Interviewer: Which surface does the binder cover on this target, a MoaD/ThiS family protein from Actinomycetes?

Designer: A largely helical face and its neighbouring loops, mixing nonpolar and charged side chains. All structures and binding outcomes here are computed, not measured.

Interviewer: The target sequence is: MAHRAVDDQQNQTASESPRVTVRYWAAARAAAGVDEETIFGRNVAEVLTAAVRAHDGDLRFERVLRLSSILVGEAPVGTRELETVVVESGDVLEILPPFAGG

The starting nanobody, our first parent sequence, is: QVQLVESGGGLVQAGGSLRLSCAASESILSFLEMGWFRQAPGPEREFVATILRSSGGTYYRNSVKGRFTISRDNAKNTVYLQMNNMKPEDTAVYYCAAARLDGSGTFDLEYYWGQGTQVTVSS

Here is the predicted structure of the unmutated complex.
């Protein structure tokens, strides 16, 4: 698996933010170009926003994230508002795009 | 409703520095994210730098890392972009941007934009 270390480079506030792993599956992995990467953020919305910025705002990548289901560990985010889903260092977000890709 | 006003643009020689400011009409903590995008001659507006509300985490386009720094002053509802060691390829109209989730329940960002400020880097 390729691991992107972009979030270790120049993030001056990284020591105060939870450090999470974002793991991409299927079409999300294809759009991301890596299997997983480390992203900093306090909630799911921030982590996903930061992931988009780590990919220079790639529109295909952003679209795949918008369509994907999100797990925090084994727990689906489900219908919760993304900004309310708090994350902790060591958490893993699983990005699961729709099976039938569009 | 939401108003973002950029200032600080202008002409600078290569290797020089500029500082952009963006004043918001409401609390900058009301947005998930604030930052800067730019549009060079050509069709596409590209991400430059952002700062996240809760974490205060900062993210940069790869080509500006180490040269540009985003910061904020919450009391003044202002976000700044310090641009050092500027290069001709940094020439663009720079836009302040703010983003919120659009309320749909999915990861779908609603963007608010300033009017833009021209930055020109001469060689």
């Amino acid at each position: 698996m390729a691991h992107r270390a972009v979030d270790d480079q120049q993030n001056q506030t990284a020591s105060e933010s939870p450090r999470v792993t974002v793991r991409y599956w299927a079409a999300a992995r294809a759009a991301a170009g890596v299997d997983e990467e480390t992203i900093f953020g306090r909630n799911v919305a921030e982590v996903l926003t930061a992931a988009v910025r780590a990919h220079d705002g790639d529109l295909r990548f952003e679209r795949v994230l918008r369509l994907s289901s999100i797990l925090v560990g084994e727990a689906p985010v489900g219908t919760r508002e993304l900004e309310t889903v708090v994350v902790e260092s060591g958490d893993v977000l699983e990005i699961l795009p729709p099976f039938a890709g569009g | 409703q939401v108003q973002l006003v950029e200032s600080g643009g202008g002409l600078v020689q290569a290797g020089g520095s500029l500082r952009l400011s963006c004043a918001a009409s409401e609390s900058i903590l009301s947005f998930l994210e604030m930052g800067w995008f730019r549009q060079a001659p050509g069709p596409e507006r590209e991400f430059v730098a952002t700062i996240l509300r809760s974490s205060g985490g900062t993210y940069y386009r790869n080509s500006v890392k180490g040269r540009f720094t985003i910061s904020r002053d919450n009391a003044k509802n202002t976000v700044y972009l310090q641009m050092n060691n500027m290069k001709p390829e940094d020439t663009a109209v720079y836009y302040c941007a703010a983003a919120r989730l659009d309320g749909s329940g999915t990861f779908d960002l609603e963007y608010y934009w300033g009017q833009g400020t021209q930055v020109t880097v001469s060689s």

Numbering is sequential along each chain, with no antibody scheme. The first trial changes binder tyrosine 59 to methionine and leucine 109 to tryptophan. In CDR2, Tyr59 hydrogen-bonds to the target's Phe40 backbone and rests on its Ala50 and Arg53. In CDR3, Leu109 grazes target Thr49, Arg53 and Glu62. Is this likely to be stickier?

Designer: No, likely far less sticky, with no reliable pose. Either edit could be responsible.

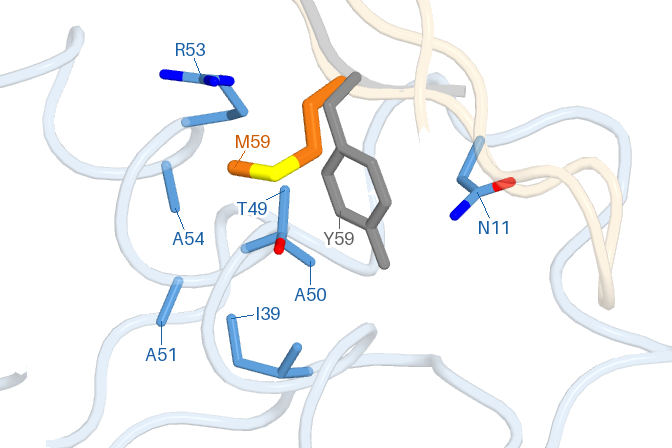
Tyrosine 59 to methionine, overlaid on the parent pose near target Ala50 and Arg53, with the old side chain gray, the new orange and target residues blue. Only one of the repeated predictions is pictured each time, with dashes for its possible hydrogen bonds; the text follows the consensus of the predictions, so the two can differ.

Interviewer: Take glutamate 33 to tyrosine with phenylalanine 107 to glycine. Glu33, in CDR1, touches target Thr49 and salt-bridges target Arg53. Phe107, in CDR3, sits against target Leu48, Thr49, Val52, Leu65 and Leu82. Would this bind less well?

Designer: Yes, far less well in the prediction, and no clear pose emerges. Removing both a charge and a nonpolar ring could be doubly costly.

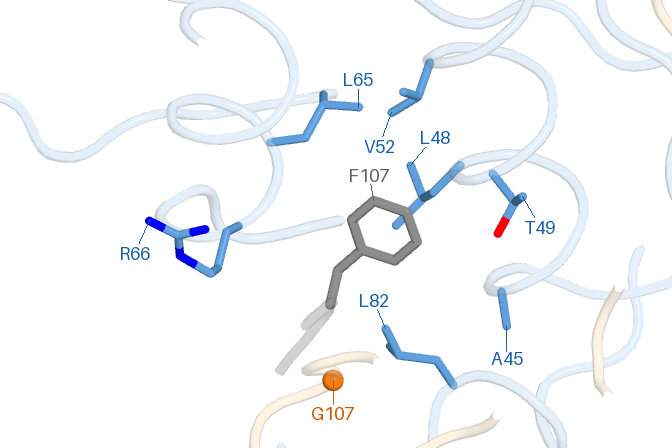
Phenylalanine 107 to glycine, overlaid on the parent pose near target Leu48, Val52 and Leu65.

Interviewer: With only glutamate 33 to tryptophan, at that same salt bridge, is it a stronger binder?

Designer: No, it is predicted to be much weaker, without a dependable pose. Target Arg53 probably favors an acidic partner over an aromatic one.

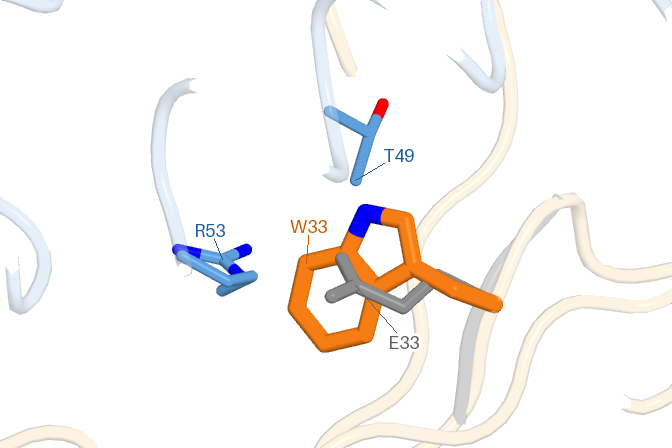
Glutamate 33 to tryptophan, overlaid on the parent pose near target Thr49 and Arg53.

Interviewer: Say whether leucine 109 to phenylalanine, at that lightly touching position, raises binding.

Designer: It doesn't; it lowers predicted binding and leaves the pose uncertain. Leucine's slight contacts don't explain why.

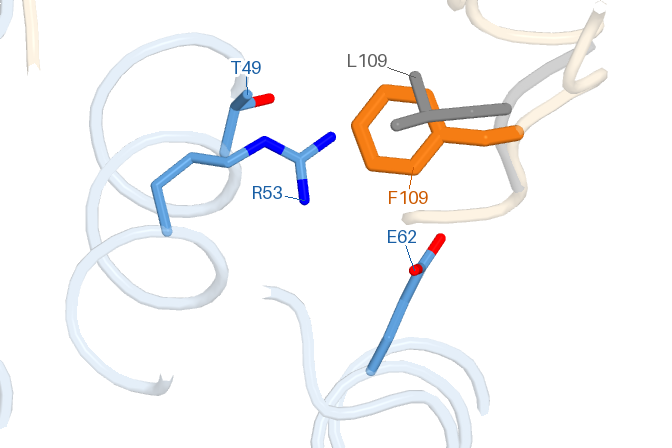
Leucine 109 to phenylalanine, with target Thr49, Arg53 and Glu62.

Interviewer: Consider leucine 32 to glutamate with glycine 56 to alanine. Leu32, in CDR1, leans on target Ala45 and Glu83; Gly56, in CDR2, makes a backbone hydrogen bond to target Thr13. Does this strengthen the hold?

Designer: No, modelled binding gets far weaker, with no settled pose. The new acid may repel Glu83, or alanine may constrain the loop.

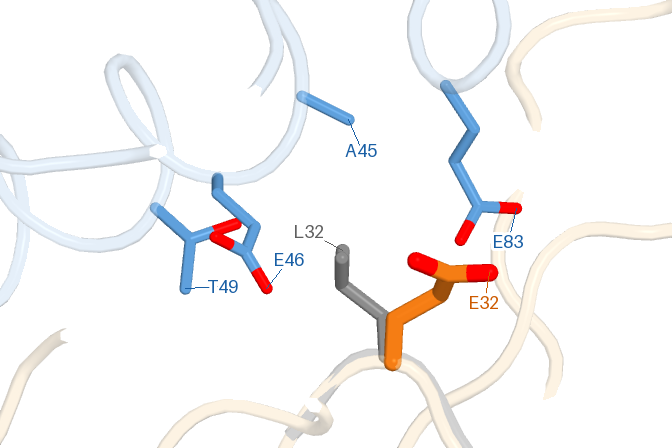
Leucine 32 to glutamate, overlaid on the parent pose near target Ala45 and Glu83.

Interviewer: Ser55, in CDR2, touches target Arg42 and hydrogen-bonds to target Glu46 through backbone and side chain. Is serine 55 to asparagine likely to be stickier?

Designer: No, likely less sticky, and its placement is unclear. Asparagine can hydrogen-bond too, but may be too long for this geometry.

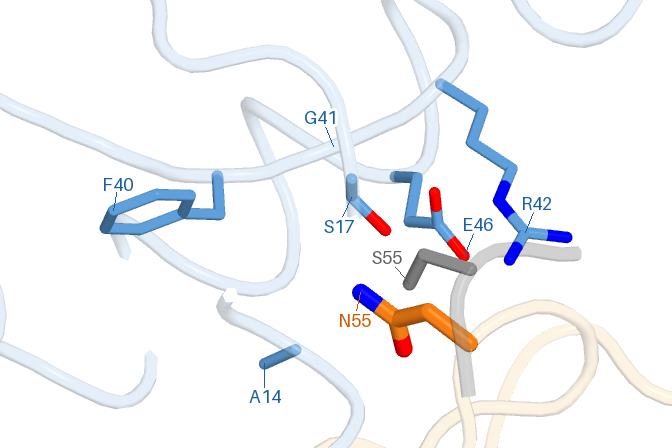
Serine 55 to asparagine, with target Arg42 and Glu46.

Interviewer: Thr106, in CDR3, just brushes target Arg66 and Leu82. Would threonine 106 to valine bind less well?

Designer: Yes, computed binding falls sharply, with no trustworthy pose. Valine is similar in shape but lacks the hydroxyl, so polarity may matter here.

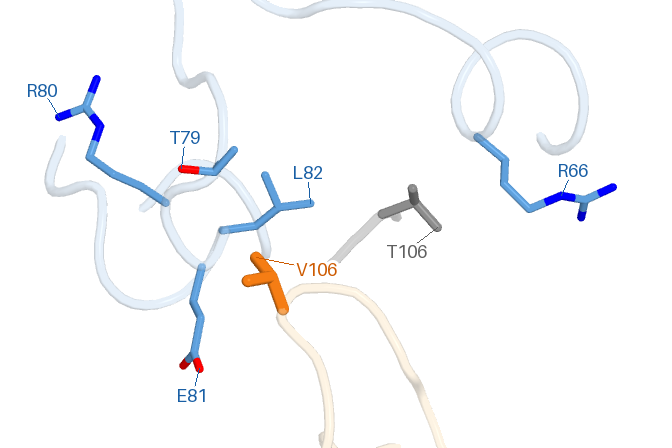
Threonine 106 to valine, overlaid on the parent pose near target Arg66 and Leu82.

Interviewer: Back at the glancing contact with target Thr49, Arg53 and Glu62, does leucine 109 to serine give a stronger binder?

Designer: No, a far weaker one is predicted, with the pose unresolved. Since smaller and larger replacements both suffer, leucine may help shape CDR3.

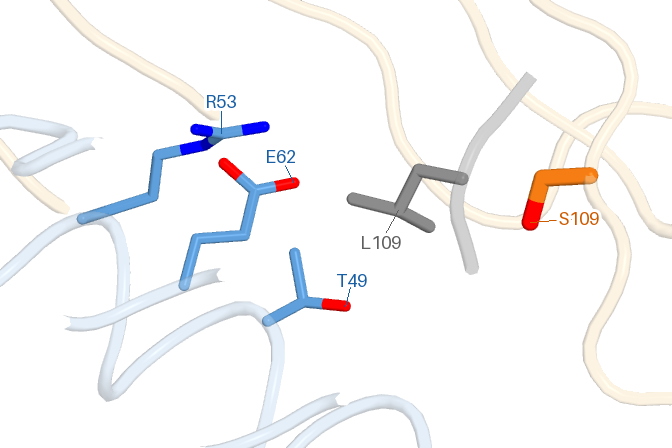
Leucine 109 to serine, overlaid on the parent pose near target Thr49, Arg53 and Glu62.

Interviewer: Leu52, in CDR2, lies against target Glu46 and Thr49. Say whether leucine 52 to phenylalanine raises binding.

Designer: It does in the prediction, and this becomes the parent sequence. The ring keeps those contacts and reaches target Ala50, while binder Tyr111 now nestles against target Arg53. A broader side chain probably covers the helix better.

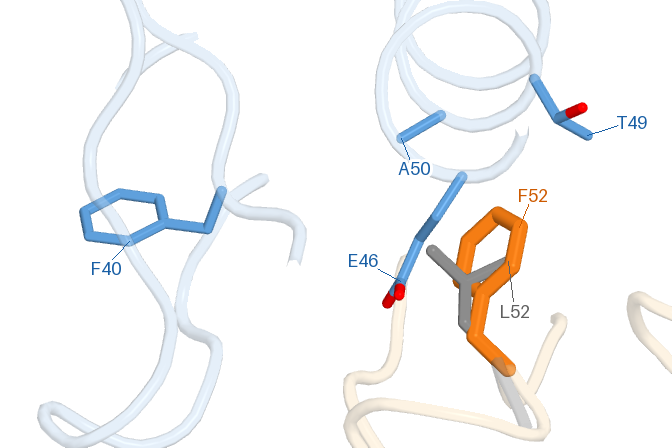
Leucine 52 to phenylalanine, with target Glu46, Thr49 and Ala50.

Interviewer: Now tyrosine 59 to glutamine with threonine 106 to glutamine. In this parent, Tyr59 bonds to the target's Phe40 backbone and touches its Ala50; Thr106 skims target Arg66 and Leu82. Does the pair strengthen the hold?

Designer: Yes, it strengthens predicted binding, and both edits join the parent sequence. Gln59 gives up the Phe40 bond but lies along target Ala50 and Arg53, while Gln106 remains peripheral. Flexible polar side chains may suit both spots, though neither edit can claim the gain alone.

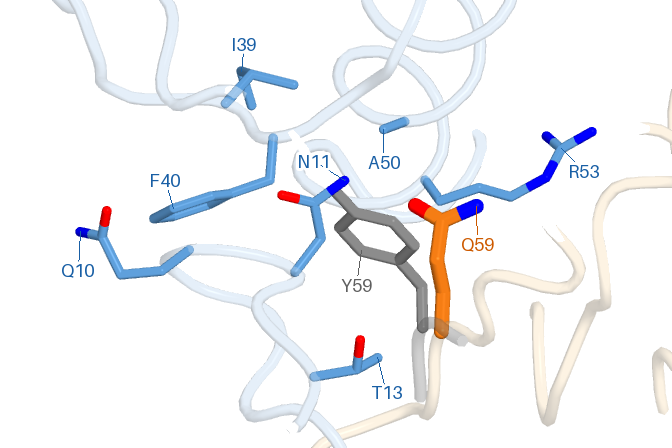
Tyrosine 59 to glutamine, with target Phe40, Ala50 and Arg53.

Interviewer: Asp108, in CDR3, rests on target Arg66. Is aspartate 108 to valine likely to be stickier?

Designer: No, likely about unchanged, so the parent keeps aspartate. Valine still meets Arg66, the pose shifts, and binder Phe37 reaches target Arg53. The negative charge seems dispensable.

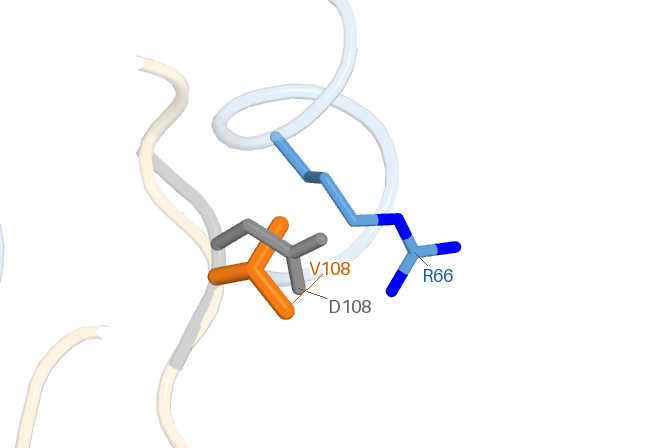
Aspartate 108 to valine, with target Arg66.

Interviewer: Take leucine 32 to isoleucine with glutamine 59 to tyrosine. Leu32 contacts target Ala45 and Glu83, and Gln59 target Ala50 and Arg53. Would this bind less well?

Designer: Yes, less well, as modelled. Ile32 moves to target Thr49, and Tyr59 touches target Gln12 and Ala50. Binder Glu33, Thr50 and Ser54 gain packing, but Ser54 loses its hydrogen bond to target Glu46. That loss may contribute, and either edit could cause it.

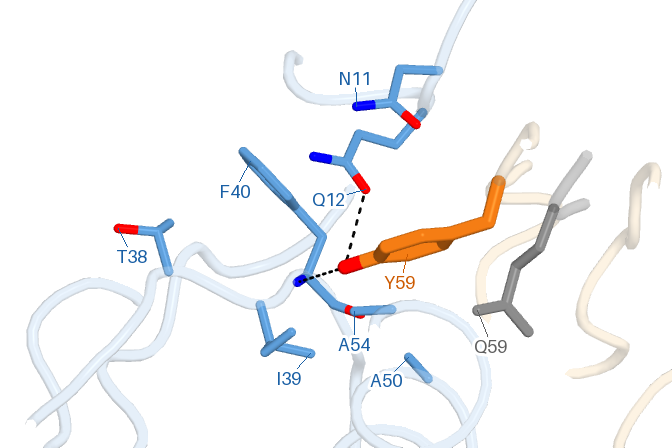
Glutamine 59 to tyrosine, with target Gln12 and Ala50.

Interviewer: Phe107 occupies the patch of target Leu48, Thr49, Val52, Leu65 and Leu82. Does phenylalanine 107 to tryptophan give a stronger binder?

Designer: No, the prediction is far weaker. Tryptophan adds a hydrogen bond to Thr49 and a contact with target Glu62, but loses Leu82. The larger ring probably fits poorly, and an extra hydrogen bond doesn't compensate.

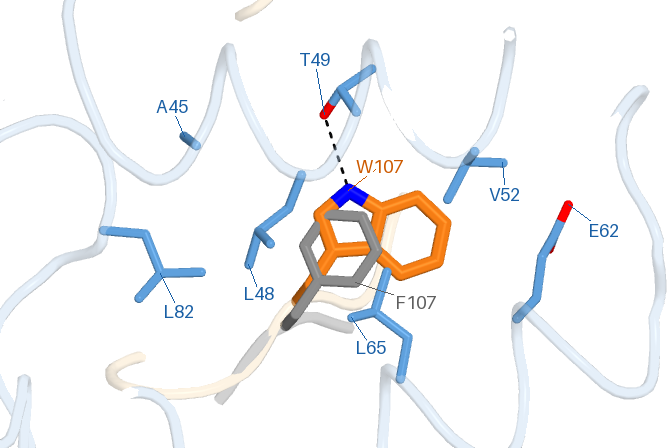
Phenylalanine 107 to tryptophan, with target Thr49, Glu62, Leu65 and Leu82.

Interviewer: Phe52 covers target Glu46 and Thr49, and Leu109 barely reaches target Thr49, Arg53 and Glu62. Say whether phenylalanine 52 to alanine with leucine 109 to arginine raises binding.

Designer: It doesn't; expected binding drops steeply, with no convincing pose. Lost packing, or a positive charge beside target Arg53, could each contribute.

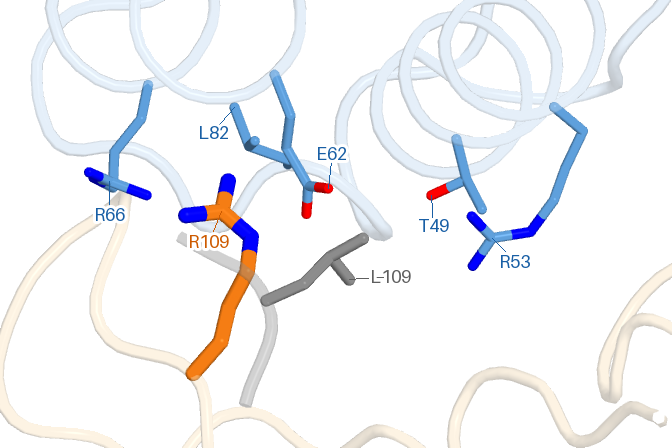
Leucine 109 to arginine, overlaid on the parent pose near target Arg53 and Glu62.

Interviewer: The binder's own Arg53, in CDR2, salt-bridges target Glu83, and Leu101, in CDR3, touches target Leu82. Does arginine 53 to lysine with leucine 101 to phenylalanine strengthen the hold?

Designer: No, predicted binding gets weaker. Yet lysine keeps the bridge, Phe101 reaches target Ala45 as well as Leu82, and binder Leu32 gains target Thr49. These contacts don't account for the decline.

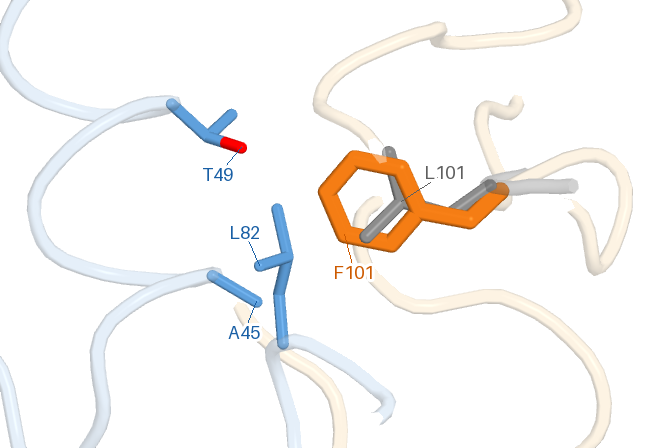
Leucine 101 to phenylalanine, with target Ala45 and Leu82.

Interviewer: Tyr111, in CDR3, hydrogen-bonds to target Arg53 and Glu62. Is tyrosine 111 to phenylalanine likely to be stickier?

Designer: No, likely much less sticky, with no credible pose. Only the hydroxyl is removed, which suggests its hydrogen bonds matter.

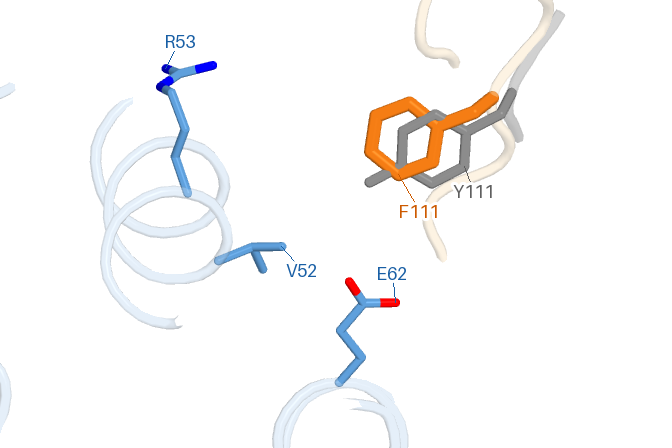
Tyrosine 111 to phenylalanine, with target Arg53 and Glu62.

Interviewer: Would phenylalanine 107 to leucine, in that patch around target Leu48, Val52 and Leu65, bind less well?

Designer: Yes, far less well by prediction, and no firm pose results. With tryptophan also faring badly, the patch seems to need phenylalanine's size and shape, beyond mere hydrophobicity.

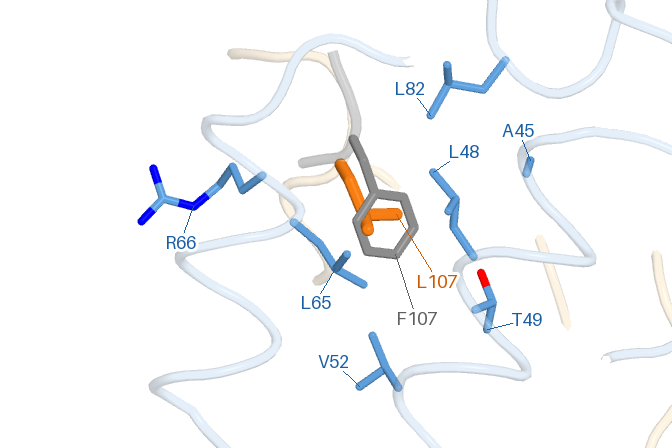
Phenylalanine 107 to leucine, overlaid on the parent pose near target Leu48, Val52 and Leu65.

Interviewer: Which design comes out best overall?

Designer: The one carrying leucine 52 to phenylalanine, tyrosine 59 to glutamine and threonine 106 to glutamine. It is predicted to bind far better than the start, with moderate confidence in its interface.

Its sequence is: QVQLVESGGGLVQAGGSLRLSCAASESILSFLEMGWFRQAPGPEREFVATIFRSSGGTQYRNSVKGRFTISRDNAKNTVYLQMNNMKPEDTAVYYCAAARLDGSGQFDLEYYWGQGTQVTVSS

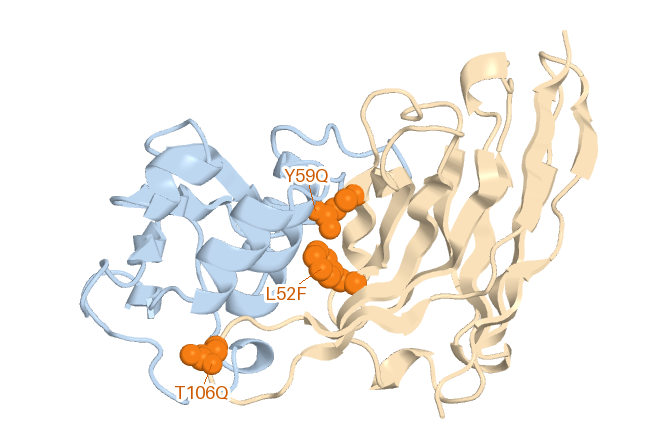
The final complex, with the target pale blue, the binder pale orange and side chains that differ from the start as orange spheres.

Interviewer: What does this target want from a binder?

Designer: The predictions favor Phe107 in the target's nonpolar patch, Phe52 over its Glu46 and Thr49, and small Ser55 bonding to its Glu46. Around target Arg53 they favor acidic Glu33 and the hydroxyl of Tyr111, which also reaches target Glu62. Glutamines at binder 59 and 106 are favored as a pair. Binder Leu32 and Arg53 are worth keeping beside target Glu83, though that evidence comes from combined edits, while position 108 tolerates valine.

They disfavor resizing Phe107, losing the charge at 33 or the hydroxyl at 111, and putting valine at 106. They also disfavor replacing Leu109, however little of the target it touches.